Side-chain changes in a minibinder for FliS

The starting design is a 66-residue minibinder with four helices, modelled against the flagellar secretion chaperone FliS from Paenibacillaceae. All structures here are computer models, and the binding effects are predicted from them rather than measured.

Target sequence: MNQQAQDTYLRMQINTAAAWELTALLYNGCIKFMKQALVAIENKNFEMKNYNIKRATDIINELSFTLDRNYEISNDLSSLYEYILTTLFEANIKNNSNKLNECIELITDLRDTWTKSMKQYHATAKVQS

Starting binder: DNLFDRVFDPEGDDLFKELLKQHRKAKKEKKKLMSKEEKDEIIKEIKEEYGGDPKLYKEKSMPLIF

The binder's first helix and following loop lie against target L10, L25 and F33. Its second helix covers target L22 and L26 and reaches the charged R55 and E62. The third meets the target loop around Y71, while the fourth rests on target I73 and the helix bearing W114. Each candidate is compared with the template, the best design so far.

The first candidate is K58L, at a fourth-helix lysine lying against target I73. Predicted affinity increases, and this becomes the template. Leucine keeps that contact, and binder E59 settles against target T113 and S117. An uncharged, hydrophobic side chain probably suits the isoleucine better.

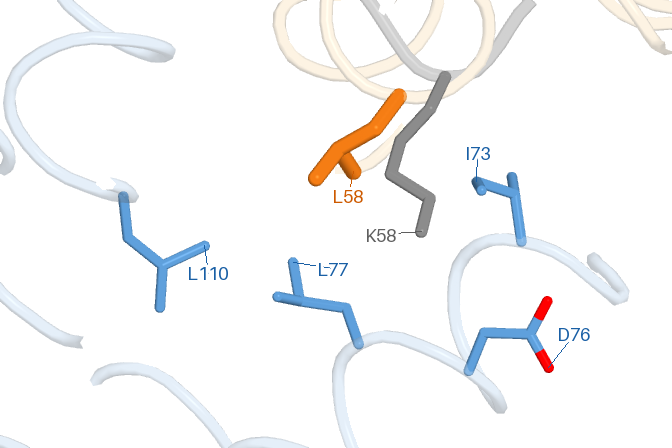
K58L beside target I73 and L77, with the old side chain gray, the new one orange and target residues blue. Each close-up shows one of several predicted models, with close polar atoms joined by dashes; some don't hold up in repeat predictions, and the text doesn't count them.

I65K replaces a fourth-helix isoleucine that touches target L67, I73 and S74 and shares a backbone hydrogen bond with target D68. Predicted affinity decreases sharply, so isoleucine stays. Of those partners, lysine retains only I73. A charge seems poorly suited to this largely nonpolar site and may pull the backbone out of position.

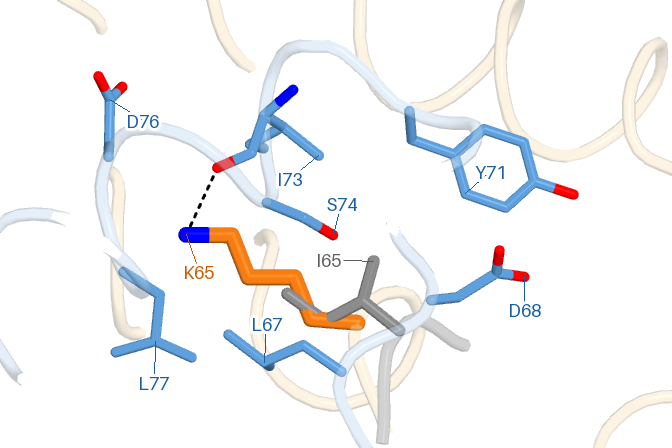
I65K among target L67, D68, I73 and S74.

In the second helix, Q22L changes a glutamine resting on target I14, N15 and L22. The result is a decrease in predicted affinity, and the template stands. The new leucine misses target L22, and the binder's first helix loses some contacts while gaining others. Shorter reach may be part of the cost.

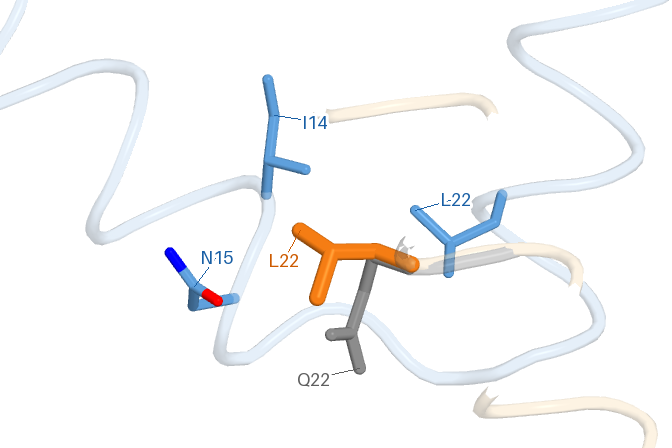
Q22L with target I14, N15 and L22.

Further along that helix, K27I replaces a lysine touching target T66. Predicted affinity increases, and the mutation joins K58L in the template. Isoleucine still meets T66, plausibly offering its methyl group a better partner. Contacts also form elsewhere: binder K30 reaches target A19, binder K31 hydrogen-bonds to the target T66 backbone, and binder K55 pairs with target D109.

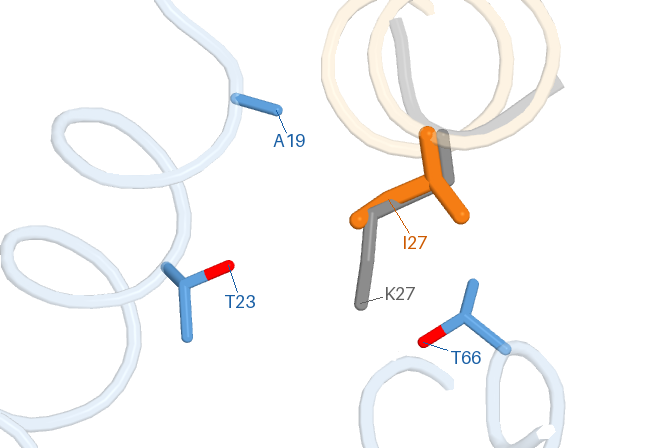
K27I near target A19, T23 and T66.

D13E/K55E/S61A alters three sites. Binder D13 forms a salt bridge with target R55, binder K55 bonds to target D109 and T113, and binder S61 touches target I73. Predicted affinity is about the same, so none is kept. Glutamate 13 preserves its bridge and alanine 61 its contact, while glutamate 55 has no steady partner. Opposing effects could be cancelling.

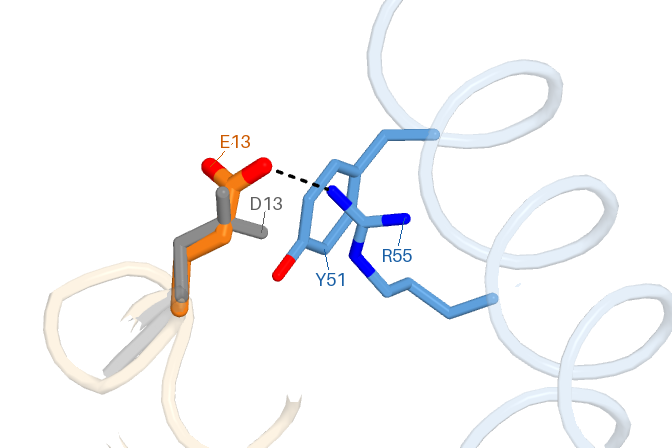
D13E, one of three mutations, beside target Y51 and R55.

D13W puts tryptophan in place of the second-helix aspartate paired with target R55. Predicted affinity holds level, leaving the template alone. The ring lies against the arginine, so packing may compensate for the missing salt bridge, or the bridge may contribute little.

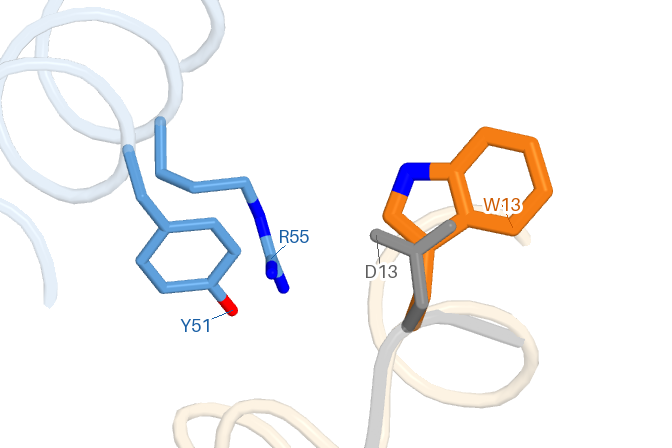
D13W beside target Y51 and R55.

In the third helix, I43M changes an isoleucine leaning on target Y71. There is no appreciable change in predicted affinity, and isoleucine remains. Methionine meets the same ring, apparently supplying an equivalent nonpolar surface.

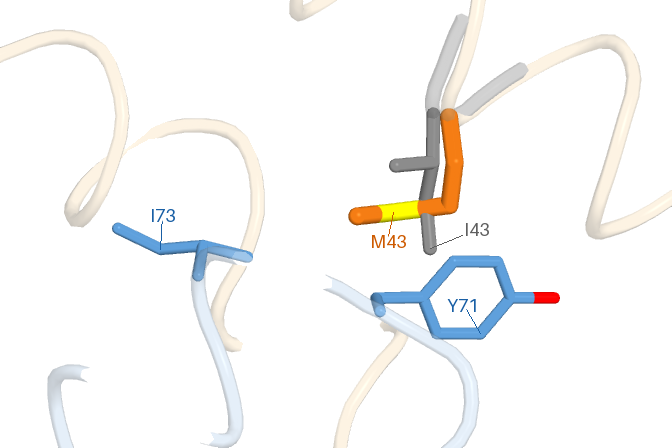
I43M near target Y71 and I73.

Next comes R6T/K36R/M62A. Binder R6 bonds to target Q6 and D7 and touches L10, binder K36 grazes target N70 and Y71, and binder M62 rests on target T113 and W114. Predicted affinity decreases, and the set is dropped. Threonine keeps only the L10 contact, arginine lies against N70, and alanine scarcely reaches W114. Lost polar bonds or lost methionine packing could each explain the decline.

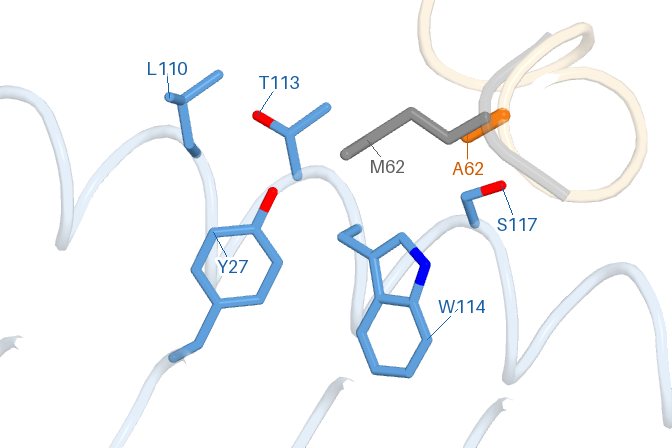
M62A facing target T113, W114 and S117.

D13E now appears alone, lengthening the acid that pairs with target R55. Predicted affinity is essentially unchanged, so aspartate stays. Glutamate maintains the bridge and adds packing against the arginine, whose flexibility probably accommodates either length.

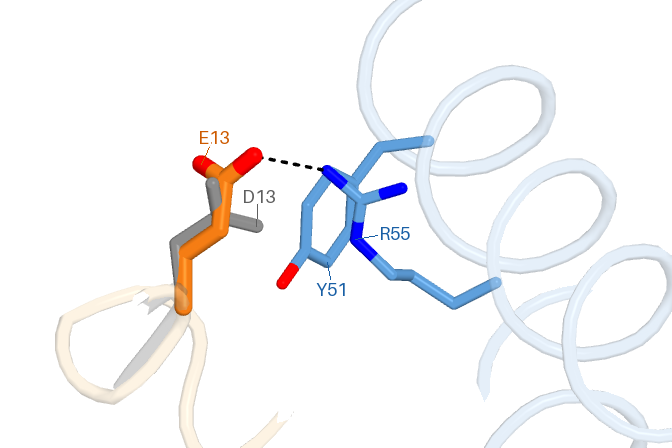
D13E with target Y51 and R55.

K55A removes the fourth-helix lysine that forms a salt bridge with target D109 and a hydrogen bond with target T113. This leaves predicted affinity about where it was, and the template is retained. Alanine makes no steady target contact. The lysine's bonds seem dispensable, as polar contacts often are when water competes for them.

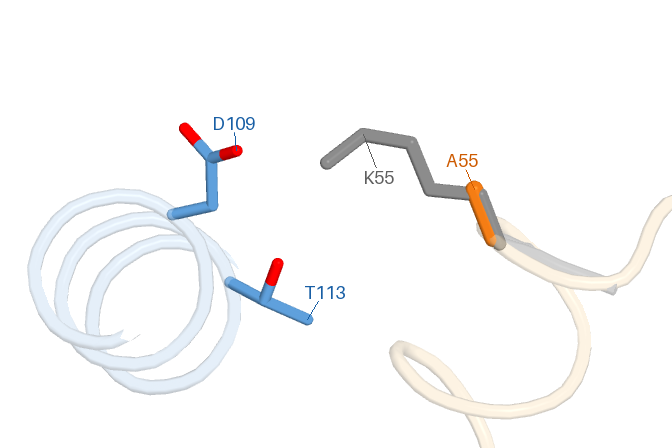
K55A opposite target D109 and T113.

I42E introduces an acid at a third-helix position with no consistent target partner. Predicted affinity shows no real shift, and the mutation is set aside. Glutamate finds no partner either, which likely explains the tolerance.

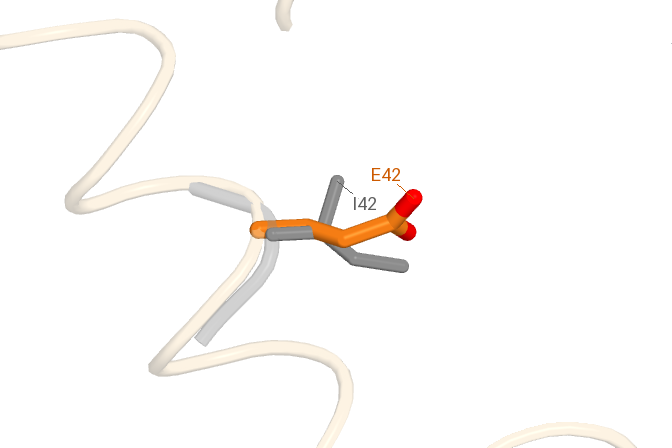
I42E, with no target residue close enough to draw.

D9S/Q22F/F66Q spans much of the binder. Its D9 brushes target Y51, its Q22 touches target I14 and N15 in this template, and its terminal F66 sits among target L63, L67, L77 and W114. Predicted affinity increases, and all three enter the template. Serine still only brushes Y51, while phenylalanine 22 adds target L22, the contact leucine missed. Glutamine 66 stays against W114 and hydrogen-bonds to target Y81 and the L63 backbone. Both the added packing and the new bonds could help, but no mutation can be credited alone.

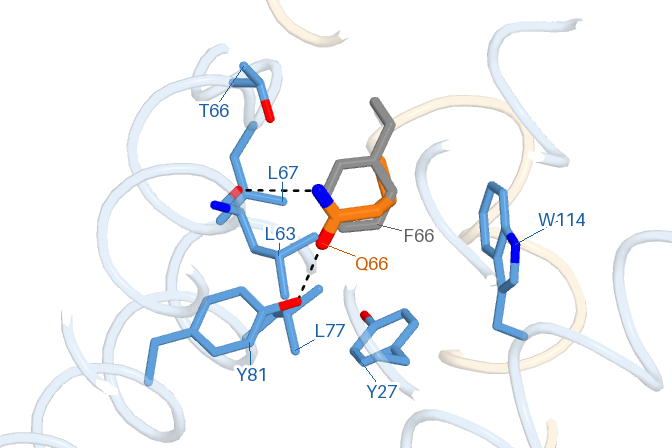
F66Q among target L63, L67, Y81 and W114.

In the first helix, F4T replaces a ring spread across target L25, N28, G29 and K32. Predicted affinity stays much the same, and phenylalanine is retained. Threonine only skims L25 and K32. A new salt bridge from binder D5 to target K32, with other nearby gains, may offset the lost packing.

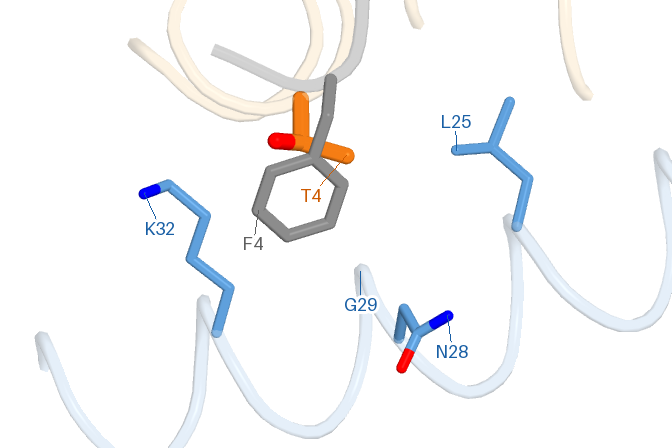
F4T over target L25, N28, G29 and K32.

D13E returns on the updated template, where aspartate still pairs with target R55. Again predicted affinity is effectively unchanged, and the template stands. Glutamate preserves the bridge, suggesting that the two acids are interchangeable here too.

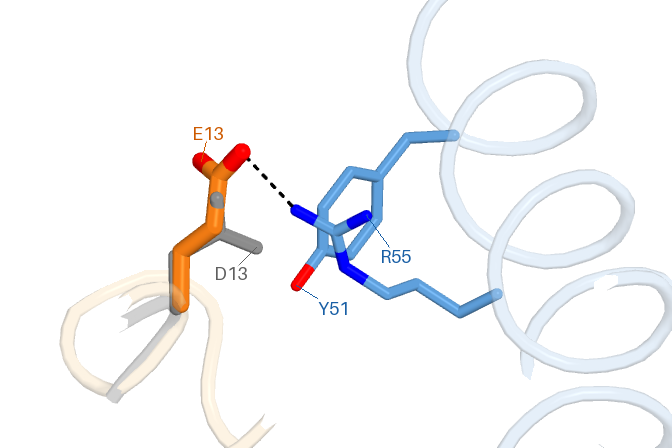
D13E next to target Y51 and R55.

R6Q/L20H/E59Q touches three helices. Binder R6 contacts target D7 and L10, binder L20 lies against target L26 and E62, and binder E59 meets target T113, K116, S117 and Q120. Predicted affinity decreases, so none carries forward. Glutamine 6 loses the D7 salt bridge, while glutamine 59 keeps its partners. Histidine 20 leaves L26, touches target D58 and I59, and hydrogen-bonds to E62. The missing bridge or the loss of leucine packing may be responsible, though neither is isolated.

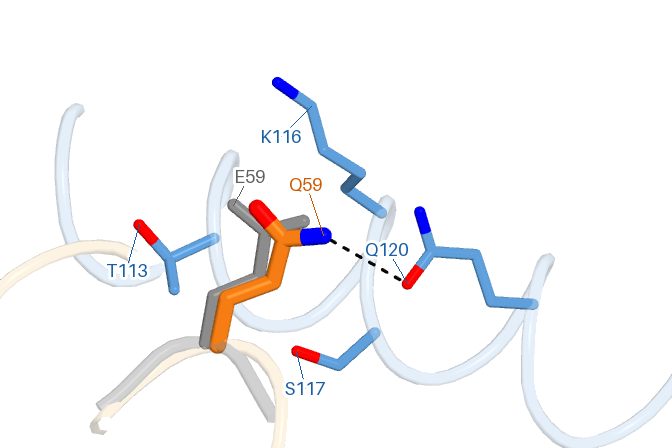
E59Q along target T113, K116, S117 and Q120.

L3F/K17N/I43Y changes a leucine touching target L10, I14 and L25, a lysine near the like-charged target R55, and the isoleucine on target Y71. A large decrease in predicted affinity follows, and the template is kept. Phenylalanine adds target Q13, asparagine removes the charge opposition, and tyrosine hydrogen-bonds to target E72, none of which explains the result. However, binder F4, F8 and L19 all lose target L25, so a bulkier ring may be disturbing the surrounding fit.

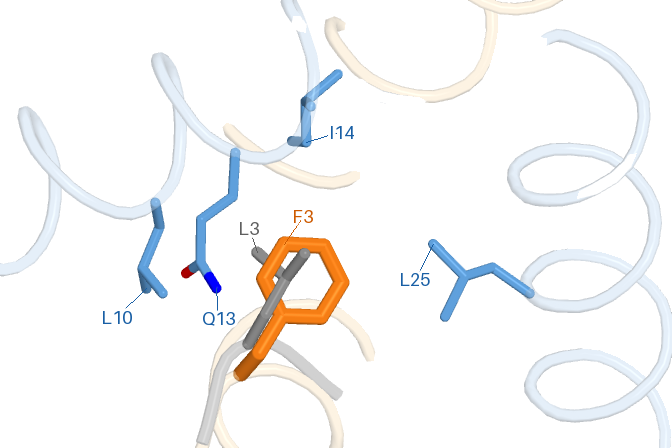
L3F among target L10, Q13, I14 and L25.

The best design overall carries D9S/Q22F/K27I/K58L/F66Q. Its interface is confidently modelled, and its predicted affinity is far higher than that of the start.

Final binder: DNLFDRVFSPEGDDLFKELLKFHRKAIKEKKKLMSKEEKDEIIKEIKEEYGGDPKLYLEKSMPLIQ

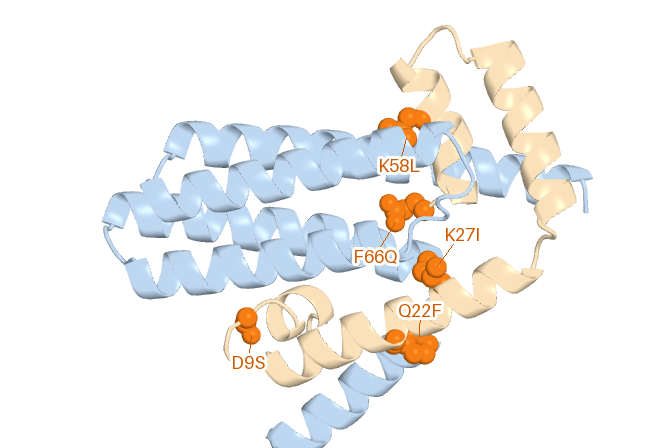
The final complex, with the target pale blue, the binder pale orange and side chains that differ from the start as orange spheres.

For this target, the predictions favor hydrophobic side chains at binder positions 58 and 27, against target I73 and T66, and isoleucine over lysine at position 65, where the backbone bonds to target D68. Single mutations support each choice. They also favor, as part of a group, phenylalanine 22 reaching target L22 and glutamine 66 bonding to target Y81 and the L63 backbone. Binder F8, F16 and L19 supply nonpolar packing, and binder H23 and R24 bond to target E62, though these positions are never varied.

Binder positions 4, 13, 42 and 55 tolerate the substitutions tried, and 43 accepts methionine, without predicted gain. The predictions argue against lysine at 65 and leucine at 22. Less certainly, because the mutations come in groups, they disfavor giving up binder R6's salt bridge, shrinking binder M62, making binder L20 polar, or adding bulk that disturbs the packing around target L25.